# Editing a nanobody against an avian immunoglobulin domain-containing protein

The target was an immunoglobulin domain-containing protein from Neognathae.

Target sequence: MIISKAKTNGVIDQSPLSVIAQQGESINITCTLESAHEEIIFFKAHIQLEKLLHASSQKAVTISHAFANRLEFSNQEKELVITLHNLQKNDTDMYVCAAVLKNSLTMSESGTMVLVEGTVCLIRNN

Starting nanobody, numbered sequentially along the chain: QVQLQESGGGLVQPGGSLRLSCAASGTDVSKNSMGWYRQAPGKERELVASILRYGLPYYAESVEGRFTISRDNVKNTLYLQMNSLKPEDTAMYYCRDETSRSWGQGTQVTVSS

Backbone model:
Amino acid sequence: MIISKAKTNGVIDQSPLSVIAQQGESINITCTLESAHEEIIFFKAHIQLEKLLHASSQKAVTISHAFANRLEFSNQEKELVITLHNLQKNDTDMYVCAAVLKNSLTMSESGTMVLVEGTVCLIRNN
Amino acid sequence: QVQLQESGGGLVQPGGSLRLSCAASGTDVSKNSMGWYRQAPGKERELVASILRYGLPYYAESVEGRFTISRDNVKNTLYLQMNSLKPEDTAMYYCRDETSRSWGQGTQVTVSS
């Protein structure tokens, strides 16, 4: 165990660290916490700041308009699995999980870098 | 060393408004996750609002729609605008730098007729 000077919150382990998807594919992003959580937030953070999913114990589930029919999730006590469907090139971004424990908001340290590639070859020299 | 100084608390009638300020030094409020917490007598301290280092705001359900978190990068100050205050909002309010886990000393908010 690494000695930590001020560890008082759950840790979110997010995987994968990066993924390359083809346009139209689906991917899974998994976020694992050390302890149970009351709320989860999943958001894009690098190219565009946008909350994609907010789920709480009060059943106020919010999914962004951009992903309304393209996001599925399973929310377990210590595990959140998010599936992003039908990826498009403009979905390329850093994706981050956050969770609310009783006394604080915790974010994944790493996030997941998602790169979406198309099937169309870009010919730059022609 | 992170130092956080809250101000702006006071006594207010139900339905009133207050704006809390948290002046920071030793940390950059624009680059760190920052939060407001409150503790009522006999209760545990609870998260009220937060702003992640990316700029994404979060609000507890009990205050959503009534409270607004914001920050001023020039003054290095975190704010909590509190509108439509209720007796149950009475508490000591604390600012926190989520990166360093440093706390301010608190400012009292009392909502009473």

All structures and changes in binding described here were computed predictions, and none was checked by experiment.

## Step 1: S33N

The edit S33N in the binder's CDR1 improved the modelled interface. Serine had only grazed the target's M107, and the slightly longer asparagine did the same, so the local contact did not explain the gain.

The new interactions appeared in the binder's framework. Y37 formed a hydrogen bond to the target's S104, and the backbones of binder R45 and L47 formed hydrogen bonds to target N103. The edit may have subtly changed how the nanobody sat against this stretch. The N33 design became the parent, the design on which further edits were made and against which they were judged.

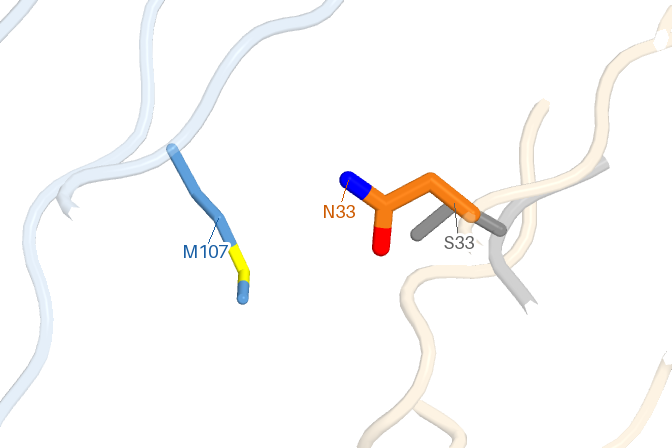
S33N near target M107, with the old side chain in gray, the new one in orange and the target in blue. Here and below, any dashes link polar atoms that lie close in one sampled model; the description keeps to bonds found in a majority of the models.

## Step 2: L56Q and R96Y

With L56Q in CDR2 and R96Y in CDR3, the modelled interface deteriorated sharply. Leucine 56 had rested against the target's F43 and L49, while glutamine kept only F43. At binder position 96, a glancing contact with target S104 gave way to an equally faint one with K7. Binder Y37 and L47 also lost their hold on S104.

A polar amide is a poor chemical match for two hydrophobic side chains, which made L56Q a plausible cause, although the pairing left the blame unassigned. Both edits were dropped.

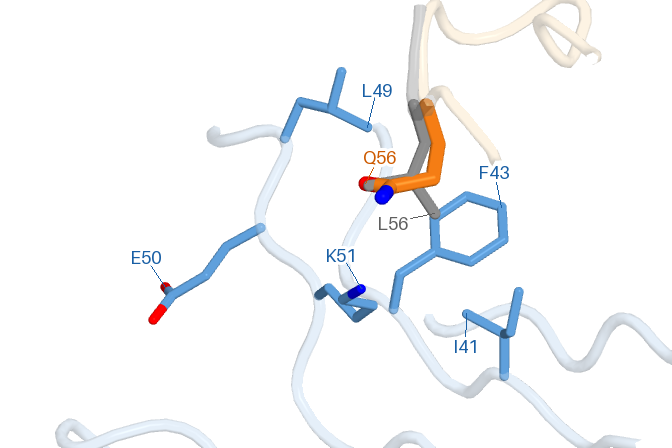
L56Q beside target I41, F43, L49, E50 and K51.

## Step 3: R53S

R53S, in CDR2, left the modelled interface essentially unchanged. Arginine had lain against the target's M107, which the short serine hardly reached, and binder E98 picked up a hydrogen bond to target S104. Either the arginine contact contributed little or the new bond made up for it. The parent kept R53.

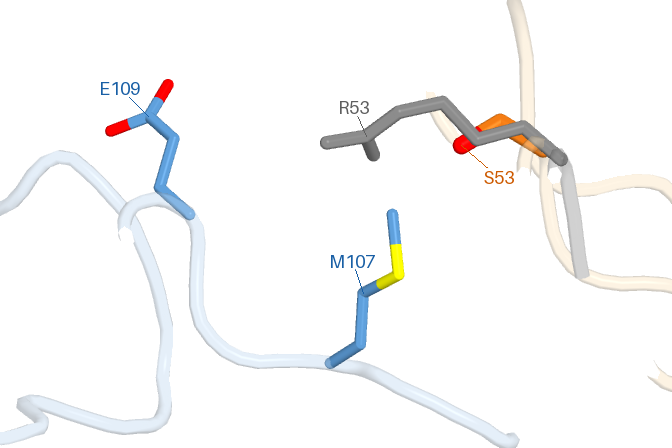
R53S with target M107 and E109.

## Step 4: S50W and R101L

The modelled interface deteriorated when S50W, at the start of CDR2, was combined with R101L in CDR3. Serine 50 had touched the target's L105, and tryptophan spread across V100, N103, S104 and L105. Leucine 101 gave up the arginine's hydrogen bond and contact with target T8.

Binder N33 gained a contact with L105, but the framework hydrogen bonds from Y37, R45 and L47 disappeared. The bulky indole may have crowded the target's N103 to L105 stretch, though this step alone could not separate the edits. Touching more residues had not made a better design, and neither edit was kept.

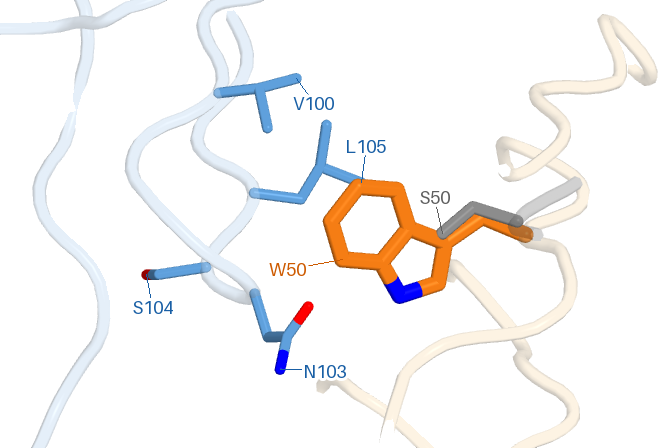
S50W among target V100, N103, S104 and L105.

## Step 5: R101G

On its own, R101G made no appreciable difference to the modelled interface. Glycine lost the hydrogen bond and contact with the target's T8 and made no lasting contact in their place. That interaction therefore looked dispensable, which pointed to S50W as the likelier problem in step 4. The parent stayed as it was.

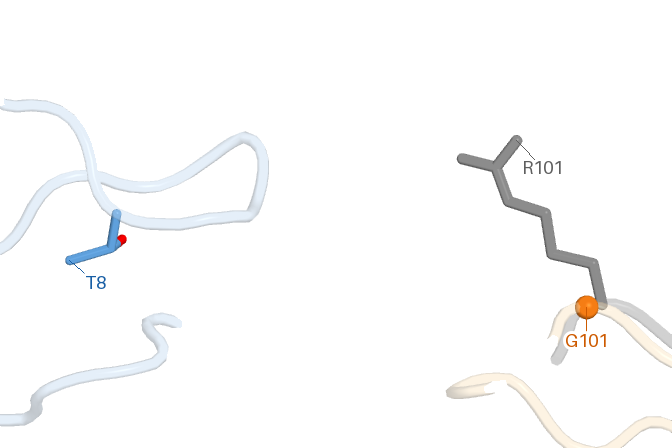
R101G next to target T8.

## Step 6: L56I

L56I caused a large deterioration of the modelled interface. Isoleucine still reached the target's F43 and L49 and even added K51, while binder Y37 lost its hydrogen bond to target S104.

These contacts did not account for so large a drop. Isoleucine is as hydrophobic as leucine but branches closer to the backbone, so the position may have been sensitive to exact shape. L56 was retained.

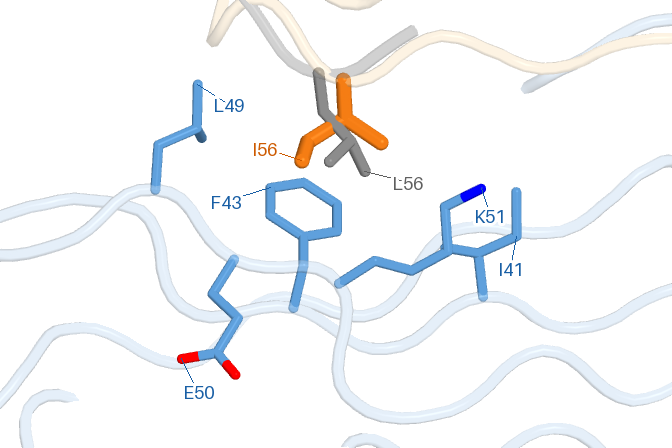
L56I with target I41, F43, L49, E50 and K51.

## Step 7: L56F and Y58L

Under the CDR2 edits L56F and Y58L, the modelled interface deteriorated severely, and the binder could no longer be placed reliably on the target. In the parent, L56 had covered target F43 and L49, while Y58 had hydrogen-bonded to E39 and lain against I41, V100 and L105.

Leucine at 58 could not donate that hydrogen bond, and phenylalanine at 56 demanded more room. Either could have mattered, but without a trustworthy structure these remained chemical inferences. The pair was discarded.

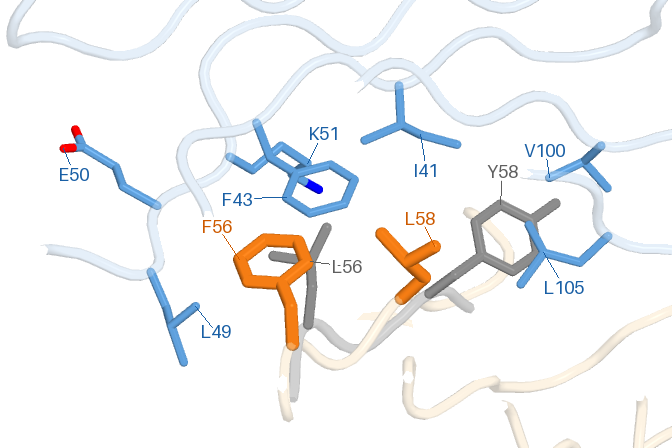
Y58L and L56F with target I41, F43, L49, E50, K51, V100 and L105.

## Step 8: S50N

The single edit S50N made the modelled interface deteriorate. Asparagine touched the target's L105 as serine had, and binder Y37 lost its hydrogen bond to target S104. Together with the tryptophan of step 4, this suggested that there was little space beside L105 for anything larger than serine, whether polar or aromatic. The edit was not carried forward.

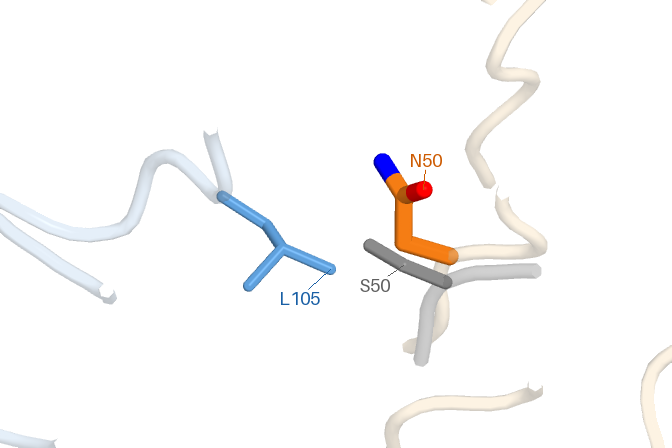
S50N against target L105.

## Step 9: Y58W and R101P

The modelled interface held level with Y58W and R101P. Tryptophan preserved the hydrogen bond to the target's E39 and the contacts with I41 and V100, losing L105. Proline 101, like glycine before it, let go of target T8. Binder Y37 shifted its hydrogen bond from target S104 to the backbone of N103.

Tryptophan and tyrosine both combine a broad aromatic face with a hydrogen-bond donor, which probably let one stand in for the other. With nothing gained, the parent was retained.

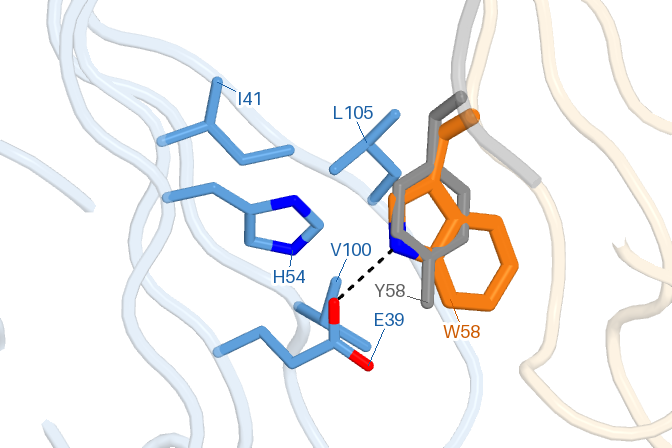
Y58W with target E39, I41, H54, V100 and L105.

## Step 10: N33S and L52H

Reverting N33S while introducing L52H in CDR2 brought a steep deterioration of the modelled interface, with no dependable binding arrangement predicted. In the parent, N33 had only brushed the target's M107, whereas L52 had nestled among F43, L105 and M107.

The starting design had formed an interface with S33, so histidine was the stronger suspect, although it was not tried alone. Its polar ring would be costly to bury among those hydrophobic side chains. Both edits were set aside.

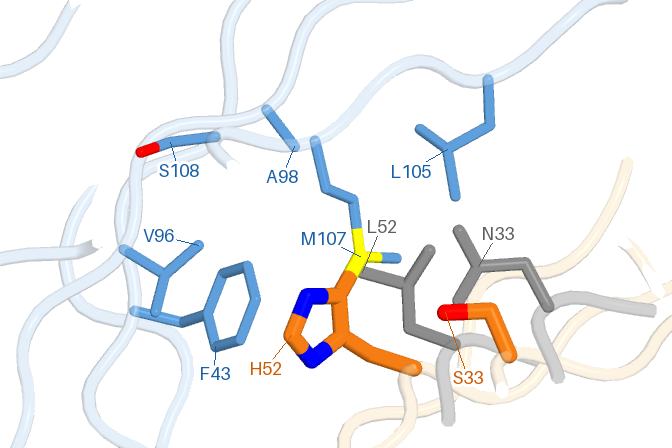
L52H and N33S with target F43, V96, A98, L105, M107 and S108.

## Step 11: E98L

E98L in CDR3 neither improved nor weakened the modelled interface noticeably. Glutamate had skimmed the target's S104, and leucine skimmed both S104 and L105. Binder Y37 again exchanged S104 for the backbone of target N103, and also leaned against that residue. Position 98 seemed too loosely engaged for its charge or hydrophobicity to matter much, and the parent kept E98.

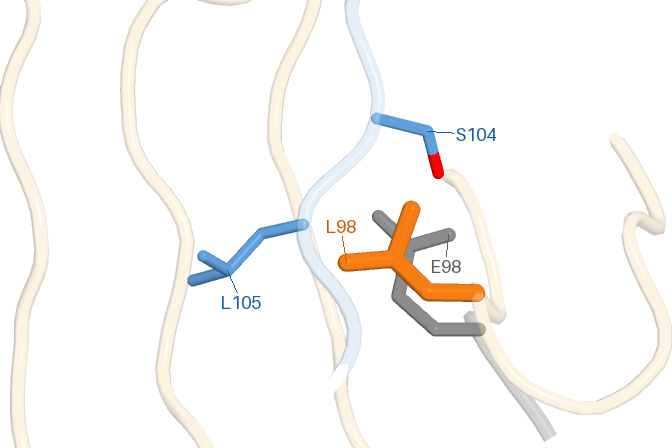
E98L near target S104 and L105.

## Step 12: Y58G

After Y58G, the modelled interface deteriorated greatly. Removing the side chain erased the hydrogen bond to the target's E39 and the packing against I41, V100 and L105. The framework hydrogen bonds to target S104 and N103 went too, and new contacts from binder Y37 to N103 and binder E98 to L105 did not compensate.

This single edit marked Y58 as a predicted anchor, though it could not distinguish the value of the ring from that of the hydroxyl. The glycine was rejected.

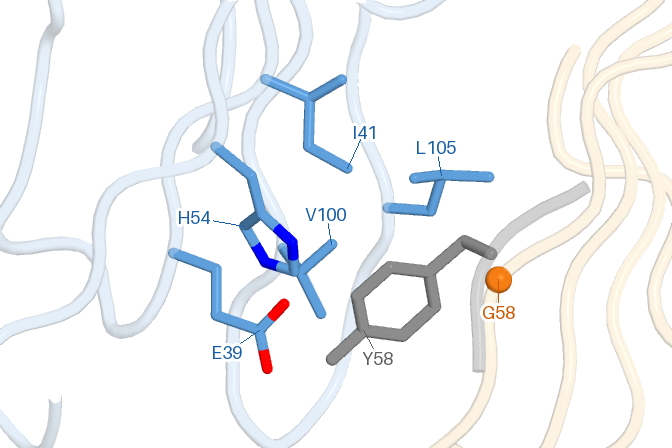
Y58G with target E39, I41, H54, V100 and L105.

## Step 13: Y54V

Y54V in CDR2 left the modelled interface about where it had been. Tyrosine had spanned the target's F43, A45, V96 and M107, and valine kept F43 and M107. Binder E98 gained a hydrogen bond to target S104, while binder Y37 moved from S104 to the N103 backbone.

A smaller hydrophobic group apparently sufficed, in contrast to the exacting position 56 nearby. The parent kept Y54.

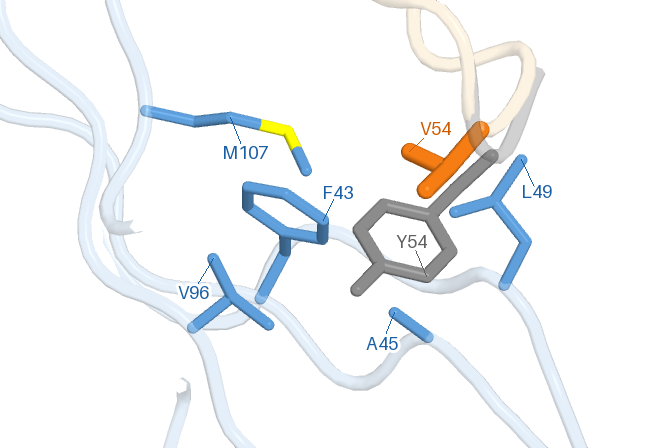
Y54V with target F43, A45, L49, V96 and M107.

## Step 14: S50G and L52F

Together, S50G and L52F improved the modelled interface. Phenylalanine 52 kept leucine's contacts with the target's F43, L105 and M107 and extended to I41 and A98. Glycine 50 had only a faint contact with L105, where serine had sat against it.

Binder Y37 left target S104 to lie against N103 and hydrogen-bond to its backbone, binder E98 settled against L105, and binder L47 lost its interactions with N103. The Y37 bond to S104 had now vanished in better, neutral and worse designs, so its loss was a poor guide to outcome.

The aromatic ring plausibly filled the hydrophobic patch more completely, and glycine may have made room for it or for L105. Neither edit was tried alone, so the credit belonged to the pair. This design became the new parent.

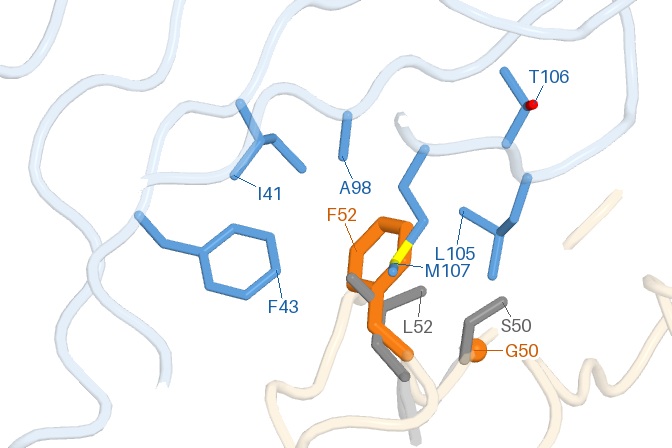
L52F and S50G with target I41, F43, A98, L105, T106 and M107.

## Step 15: L56R and Y58T

The modelled interface deteriorated drastically with L56R and Y58T, leaving no credible placement of the binder. In the new parent, L56 had met the target's F43, L49 and K51, and Y58 had hydrogen-bonded to E39 while contacting V100 and L105.

Arginine would bring a positive charge toward hydrophobic residues and a lysine, and threonine was probably too short to replace tyrosine. Their separate effects were unknown, and neither was adopted.

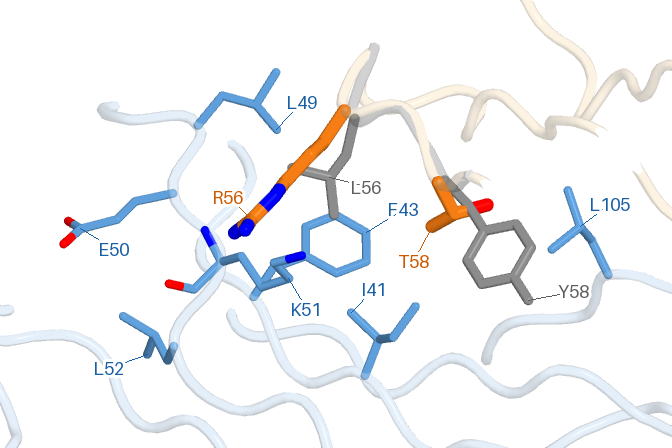
Y58T and L56R, laid onto the parent's pose, with target I41, F43, L49, E50, K51, L52 and L105.

## Step 16: R101Y

R101Y had little effect on the modelled interface. In this parent, arginine had hydrogen-bonded to the backbone of the target's N9, which tyrosine only brushed. As with glycine and proline, losing the arginine's bond seemed to cost little. The parent kept R101.

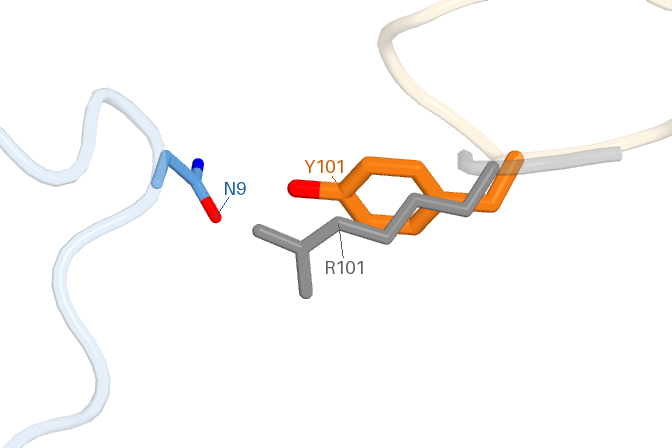
R101Y beside target N9.

## The final design

The best design was the one from step 14, carrying S33N, S50G and L52F. Its modelled interface was greatly improved over the start and was predicted with confidence.

Final sequence: QVQLQESGGGLVQPGGSLRLSCAASGTDVSKNNMGWYRQAPGKERELVAGIFRYGLPYYAESVEGRFTISRDNVKNTLYLQMNSLKPEDTAMYYCRDETSRSWGQGTQVTVSS

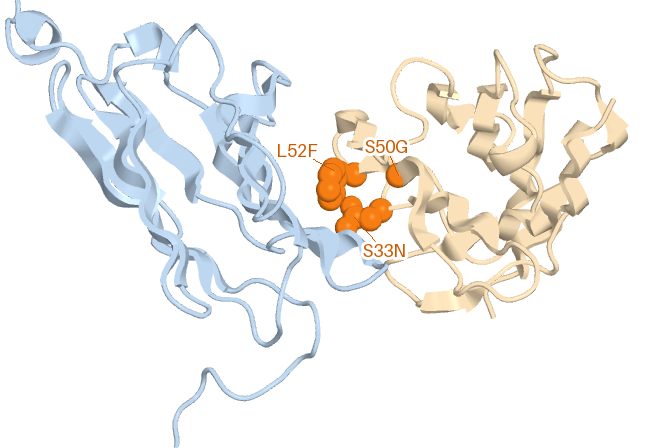
The whole final complex, with the target in pale blue, the binder in pale orange and the side chains that differ from the start as orange spheres.

## What this target wants from a binder

The predictions favored a CDR2 that covered the hydrophobic strand surface formed by target I41, F43, L49, A98, V100, L105 and M107. Binder positions 52, 56 and 58 appeared to carry that interface. Position 52 did best with phenylalanine, paired with glycine at 50. Position 56 favored leucine, and even isoleucine fared far worse. Position 58 called for a large aromatic residue able to donate a hydrogen bond to target E39, either tyrosine or tryptophan.

Around this core, the predictions preferred asparagine to serine at binder position 33, and framework Y37 and L47 met the target's N103 to L105 stretch. Binder positions 53, 54, 98 and 101 tolerated substitutions without benefiting from them.

The predictions argued against enlarging position 50, reshaping L56 or stripping the ring from 58. Polar or charged residues at 52 and 56 also looked unfavorable, although those were tried only alongside other edits.